# Substitutions in a nanobody designed against an HU family protein

The starting design was a nanobody (VHH) modelled against a largely helical surface of an HU family DNA-binding protein from Eubacteriales. Structures and changes in binding alike were computational predictions, not experimental observations.

Target sequence: MTKSDFVYVIAEKTGLTKRDAERATDAVFEAVAEILCGGDRVQFPGFGSFSVRRRAAFTGRHPKTGEPLPIPETMVPVFEPSRQLKEKVND

Starting design: QVQLVESGGGSVQAGGSLRLSCAASGYTDSIKVMAWFRQAPGKGDERVAVITRRFGSANYADSVKGRFTISQDNAKNTVYLQMNSLKPEDTALYYCASKTVTVGGPAKINWGQGTQVTVSS

Modelled complex:
Amino acid sequence: MTKSDFVYVIAEKTGLTKRDAERATDAVFEAVAEILCGGDRVQFPGFGSFSVRRRAAFTGRHPKTGEPLPIPETMVPVFEPSRQLKEKVND
Amino acid sequence: QVQLVESGGGSVQAGGSLRLSCAASGYTDSIKVMAWFRQAPGKGDERVAVITRRFGSANYADSVKGRFTISQDNAKNTVYLQMNSLKPEDTALYYCASKTVTVGGPAKINWGQGTQVTVSS
Repeated sequence: MTKSDFVYVIAEKTGLTKRDAERATDAVFEAVAEILCGGDRVQFPGFGSFSVRRRAAFTGRHPKTGEPLPIPETMVPVFEPSRQLKEKVND
Repeated sequence: QVQLVESGGGSVQAGGSLRLSCAASGYTDSIKVMAWFRQAPGKGDERVAVITRRFGSANYADSVKGRFTISQDNAKNTVYLQMNSLKPEDTALYYCASKTVTVGGPAKINWGQGTQVTVSS
């Protein structure tokens, strides 16, 4: 399923034009990205939540020389599905 | 282009307070996130606070929670960092950053030059 196929489903469910359904689809994911870039989370009851997990900095090894290489802390976006969604997938 | 200018740094005794400002100018309409970073001598960069322009939601490094507060005045395109209960380990160059957020395009990050904060015991 492509983004275009998804946008068509949204248009059908909402009665929006395909153009307006695409704008709405893009806005949803941009809003989620904006929230996560601020280090915050957003929960959609019945579906799941989006949040950010911190991966601690550590010292690794340079792949060519083997010398110590500091690896900085990173932020990882995470989706946690709700119990309801997990159950629906297994129905 | 976005330009970021920090101010409000200086020297203070431990337990004191300072308030930093970061003014954004240029093409600021696309900025979605503002943050404060610090770099202490001999250490890597640390993001101490972040705020979203639209939502005003703020998040902090564990090292500064309860002592530092980020805030914004979007009419002036300015963010602030209120630093209370300062400790010698808070001594660093403090600088701000701005970021665009899009799903389909590259992120654009702009950095300020920084303002020095020195906390003496």

Numbering runs sequentially along each chain, without an antibody scheme. In the binder's CDR3, V103 lay against target F29 and E30, V101 against A33, E34 and C37, and K99 against C37. Target E34 also met K32 of CDR1 and formed a salt bridge with R54 of CDR2. Elsewhere in CDR2, F55 covered target E34 and I35, V50 touched G38, and S57 and N59 hydrogen-bonded to target D40 and the G39 backbone, respectively. Framework D62 paired with the target's own R54.

Each design was made from, and compared with, the best so far, called the working design.

## T to H at position 102 and V to A at position 103

This CDR3 pair underperformed the starting design in silico and was dropped. Binder T102 had made no stable contact, whereas V103 had rested on target F29 and E30. The variant could not be placed reliably, so its contacts offered no explanation.

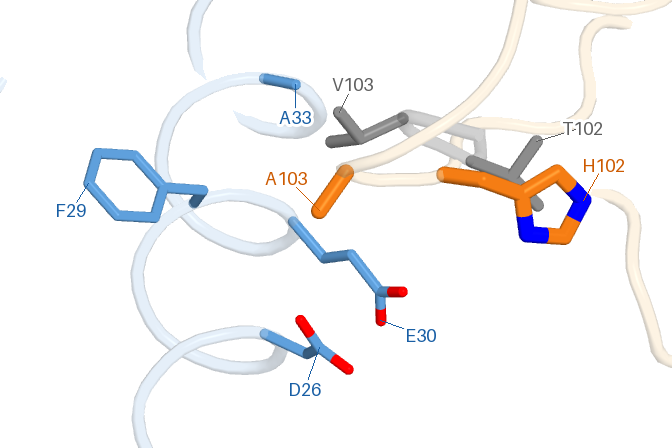
The substitutions at binder positions 102 and 103 near target D26, F29, E30 and A33, with old side chains gray, new ones orange and target residues blue, as in all close-ups. Dashes in these pictures mark polar contacts in a single prediction; the description keeps to bonds found in a majority of the models.

## R to H at position 54 and K to Y at position 108

These substitutions were predicted to bind better and gave the new working design. In place of arginine's salt bridge, binder H54 packed against target E34 and hydrogen-bonded to it, including through the backbone. Binder T52 and the R53 backbone also engaged E34, and F55 reached target A31, although K99 left C37. The shorter histidine may have let CDR2 settle around the glutamate. CDR3 position 108 made no lasting contact with either residue, but its contribution was not isolated.

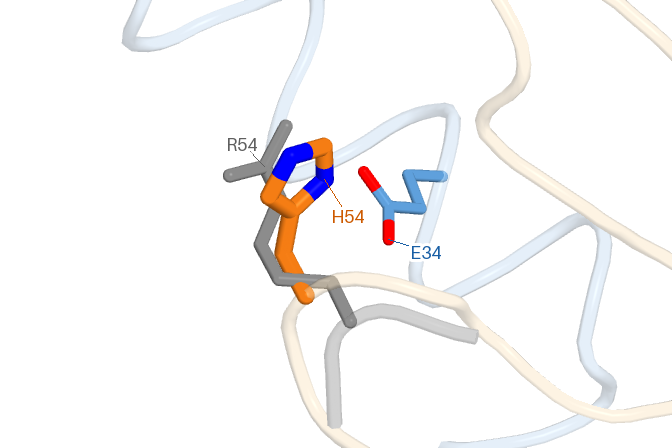
R to H at binder position 54, with target E34.

## V to T at position 33 and F to I at position 55

The design was far inferior by the score and was discarded. V33 of CDR1 had only grazed target E34 and C37, while F55 had spanned A31, E34 and I35. No dependable pose emerged, but isoleucine may have covered that patch less well than a broad aromatic ring.

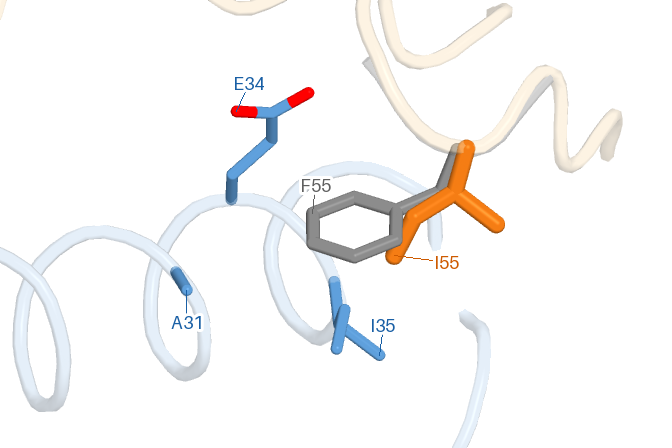
F to I at binder position 55, overlaid on the earlier pose, with target A31, E34 and I35.

## K to G at position 32 and V to A at position 103

This combination outperformed the working design in silico and replaced it. Binder G32 only brushed target E34, where lysine had packed. A103 exchanged valine's contact with target F29 for D26, stayed against E30 and added a backbone hydrogen bond to it. Binder V101 also reached E30, while S57 lost its packing on D40. Smaller side chains may have let the loops approach the helix, although the same alanine had accompanied a decline when paired with H102.

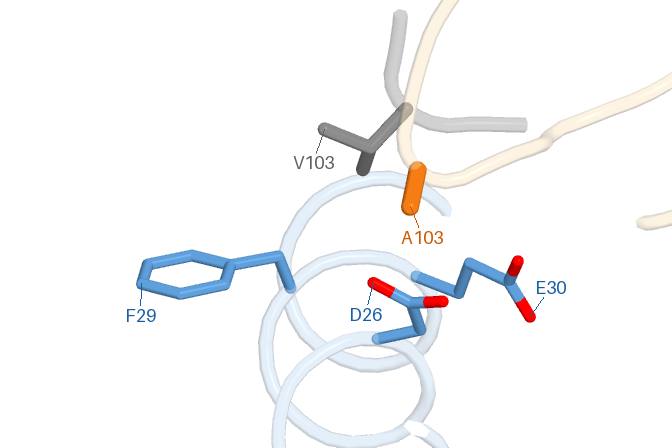
V to A at binder position 103, with target D26, F29 and E30.

## G to K at position 32 and A to G at position 103

Much weaker binding was predicted, and neither substitution was kept. The restored binder K32 packed on target E30 and E34 and formed a salt bridge with E30, and V101 gained C37. G103, however, lost alanine's hold on target D26 and E30. Removing the methyl group may have loosened CDR3 more than the salt bridge could offset.

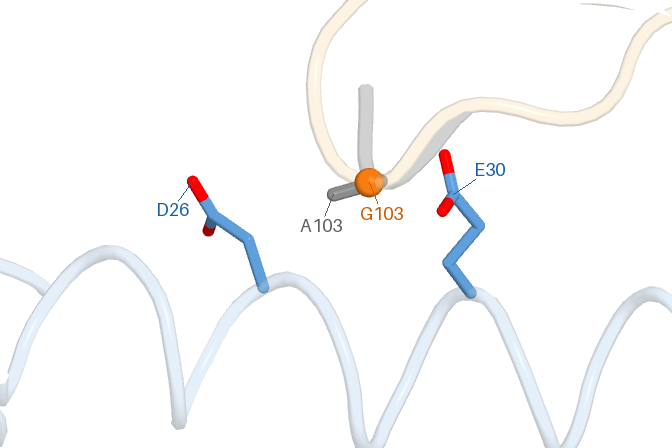
A to G at binder position 103, with target D26 and E30.

## G to L at position 32 and N to M at position 59

This design was rejected after underperforming by a wide margin in silico. Binder L32 packed on target E34, but V101 withdrew from E30, A33 and E34, suggesting that the added bulk displaced CDR3. Binder N59 had by then been hydrogen-bonding to the target G38 backbone; methionine, lacking the amide, merely rested on G39.

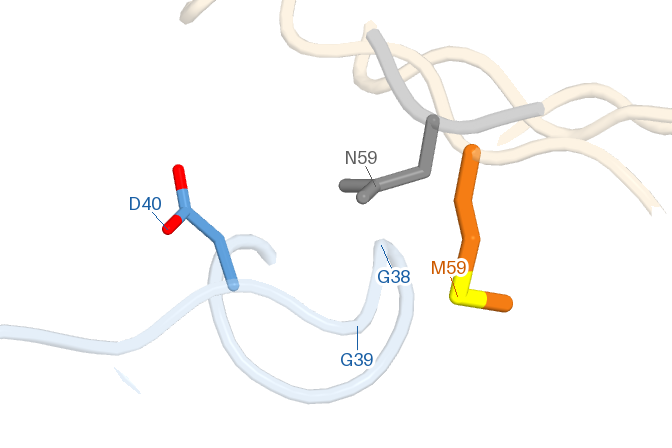
N to M at binder position 59, with target G38, G39 and D40.

## G to E at position 32 and N to W at position 59

The pair was predicted to bind far worse and was set aside. Binder E32 packed on target E34 but brought negative charge close to both E30 and E34, probably causing repulsion. W59 skimmed target G38 and G39 without asparagine's hydrogen bond. Binder V33, V50 and V101 lost contact with C37, G38 and E30, respectively, despite renewed S57 packing on D40 and the pairing of D62 with target R54.

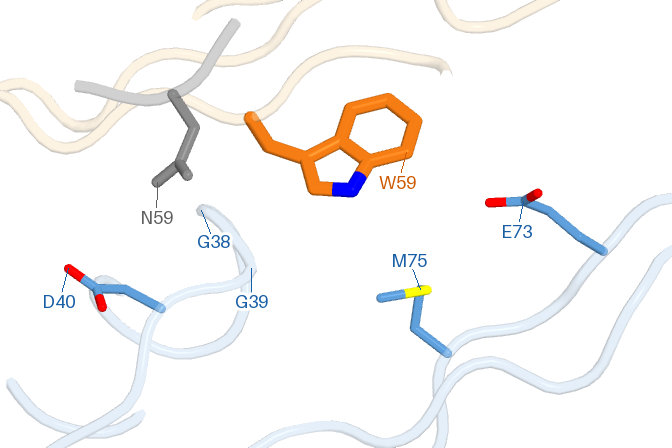
N to W at binder position 59, with target G38, G39, D40, E73 and M75.

## V to L at position 50 and K to L at position 99

The double leucine design scored as greatly inferior and was not retained. In the working design, binder V50 lay on target G38, and K99 was back against C37. With no credible placement for the variant, the responsible substitution remained unknown.

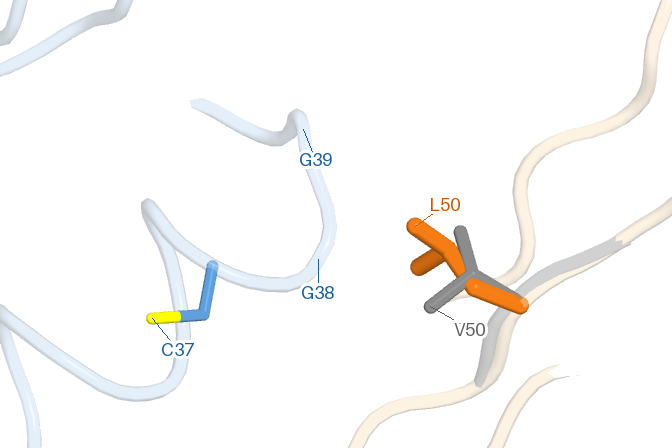
V to L at binder position 50, overlaid on the earlier pose, with target C37, G38 and G39.

## V to Y at position 50 and K to M at position 99

Predicted binding was again much worse, leaving the working design unchanged. The same contacts with target G38 and C37 were at stake, and the pose was uncertain. Both this design and the last had replaced binder K99 with an uncharged residue, hinting that its charge mattered, though position 50 had also changed.

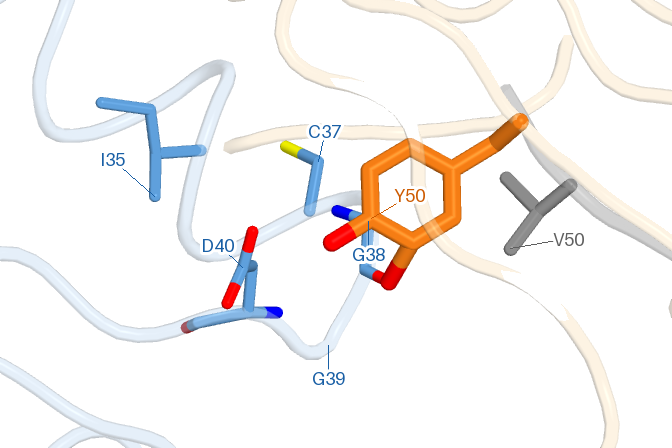
V to Y at binder position 50, with target I35, C37, G38, G39 and D40.

## F to V at position 55 and A to K at position 103

These substitutions underperformed severely in silico and were abandoned. No reliable pose was found. Binder V55 offered less surface than phenylalanine for target A31, E34 and I35. Lysine might have complemented acidic target D26 and E30, but was possibly too long for the site alanine had occupied.

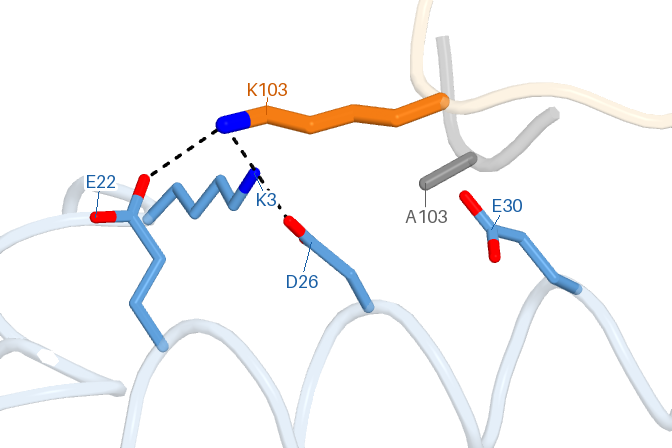
A to K at binder position 103, with target K3, E22, D26 and E30.

## V to I at position 101 and G to E at position 104

Tighter binding was predicted for this CDR3 pair, which became the working design. Binder I101 kept valine's contacts with target A33 and E34 and exchanged E30 for C37, a plausible partner for a longer nonpolar side chain. Where glycine had made no persistent contact, binder E104 packed against target K3 and formed a salt bridge with it. Together these gains apparently outweighed the nearby like charge of target D26.

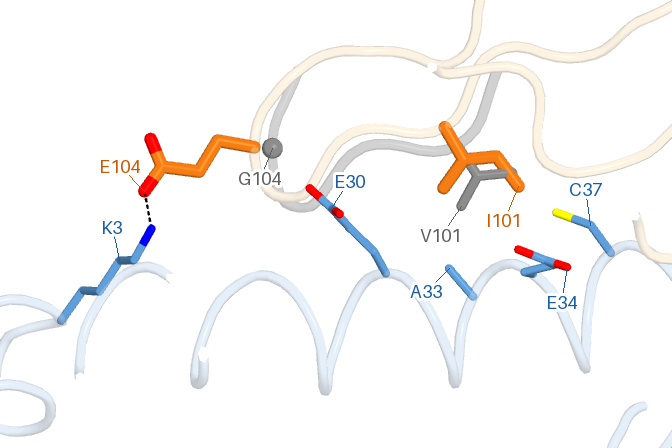
The substitutions at binder positions 101 and 104, with target K3, E30, A33, E34 and C37.

## V to Y at position 50 and S to T at position 57

This design performed about equally in silico and was not adopted. Binder Y50 still lay on target G38, and T57 preserved the hydrogen bond to D40, consistent with its retained hydroxyl. Binder F55 gained a backbone hydrogen bond to E34, while V33 and K99 left C37. Tyrosine could therefore be accommodated here, which cast more suspicion on M99 in the earlier pairing.

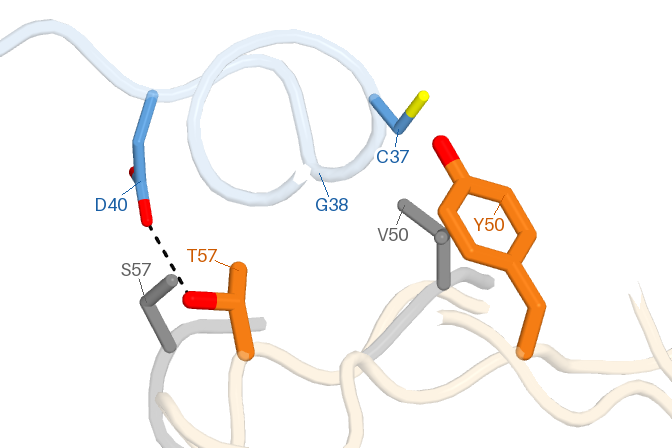
The substitutions at binder positions 50 and 57, with target C37, G38 and D40.

## S to Y at position 57 and N to H at position 59

The variant was predicted to bind far more weakly and was discarded. Binder S57 and N59 had hydrogen-bonded to target D40 and the G38 backbone. The variant's pose was unresolved, but the larger rings may have been unable to reproduce those bonds.

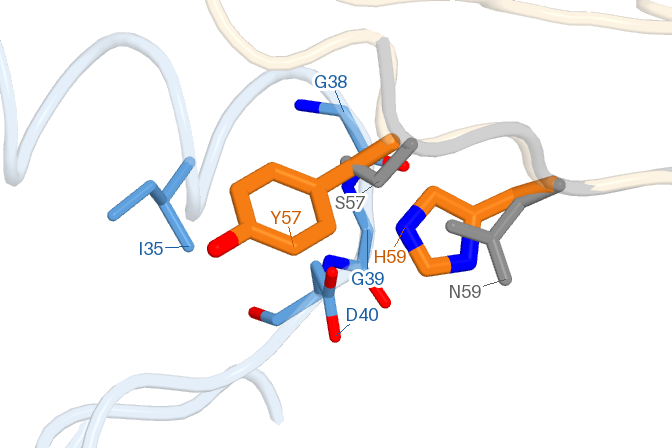
The substitutions at binder positions 57 and 59, overlaid on the earlier pose, with target I35, G38, G39 and D40.

## T to V at position 52 and F to K at position 55

By the score, this CDR2 pair was far inferior, and it went no further. It could not be positioned with confidence. Valine removed the hydroxyl of binder T52 beside target E34, while lysine put a flexible, charged chain where F55 had covered nonpolar A31 and I35. Either could have contributed.

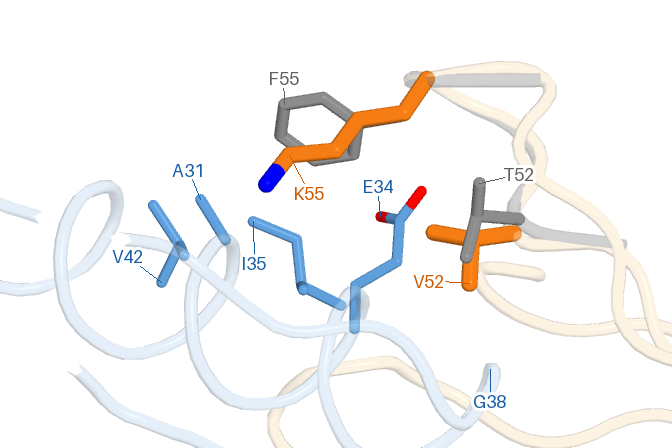
The substitutions at binder positions 52 and 55, overlaid on the earlier pose, with target A31, E34, I35, G38 and V42.

## T to N at position 52 and A to S at position 103

Although modest chemically, these substitutions underperformed heavily in silico and were dropped. Binder T52 had packed on target E34, and A103 on D26 and E30. Both sites may have been sensitive to shape and polarity, but no trustworthy pose was available to show this.

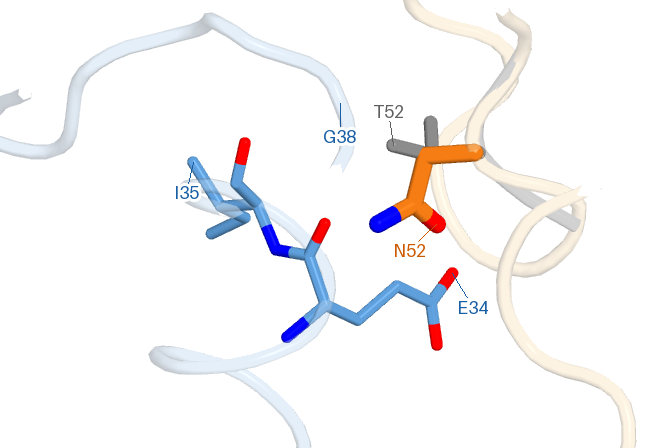
T to N at binder position 52, overlaid on the earlier pose, with target E34, I35 and G38.

## F to S at position 55 and I to G at position 101

This design was predicted to bind much worse and was rejected. Its placement was uncertain, but it removed the binder side chains covering target A31, A33, E34, I35 and C37, probably sacrificing much of the hydrophobic packing.

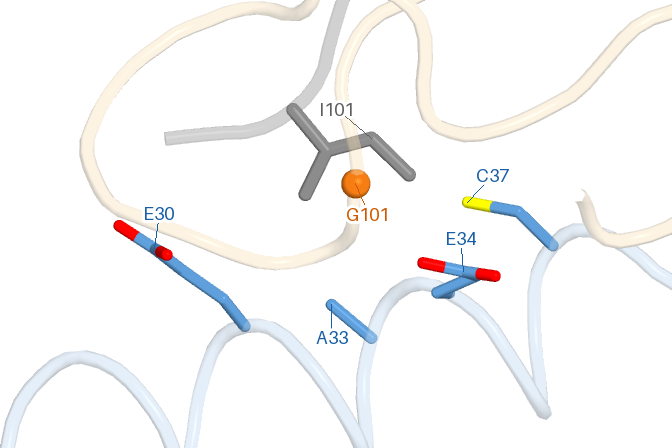
I to G at binder position 101, overlaid on the earlier pose, with target E30, A33, E34 and C37.

## The final design

The best design carried G32, H54, I101, A103, E104 and Y108. It was predicted to bind far better than the starting design, with moderate confidence in the modelled interface.

Final design: QVQLVESGGGSVQAGGSLRLSCAASGYTDSIGVMAWFRQAPGKGDERVAVITRHFGSANYADSVKGRFTISQDNAKNTVYLQMNSLKPEDTALYYCASKTITAEGPAYINWGQGTQVTVSS

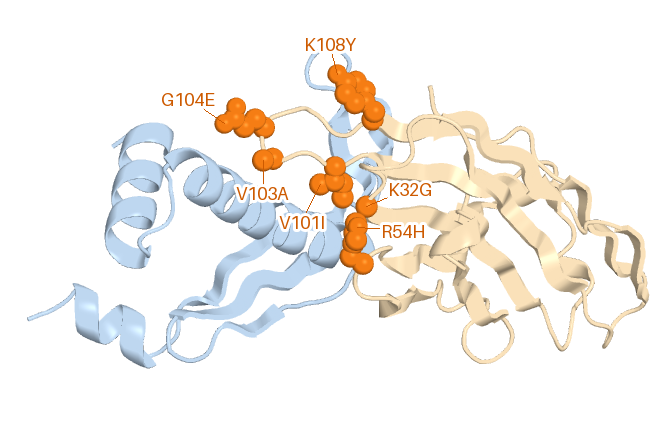
The final complex, with the target pale blue, the binder pale orange and side chains that differ from the start as orange spheres.

## What the target asked of a binder

Because substitutions came in pairs, preferences at single positions remained inferences. The predictions favored surrounding target E34 with binder T52, the R53 backbone and H54, flanked by aromatic F55 over target A31 and I35 and aliphatic I101 over A33 and C37. They also favored glycine at binder position 32, alanine at 103 against target D26 and E30, and glutamate at 104 facing target K3. At the target loop, they favored a small hydroxyl side chain at binder position 57 for D40 and asparagine at 59 for the G38 backbone, while position 50 accepted valine or, in one setting, tyrosine.

The predictions argued against replacing binder F55, T52 or N59, putting uncharged residues at 99, restoring bulk or adding negative charge at 32, and reducing 101 or 103 to glycine.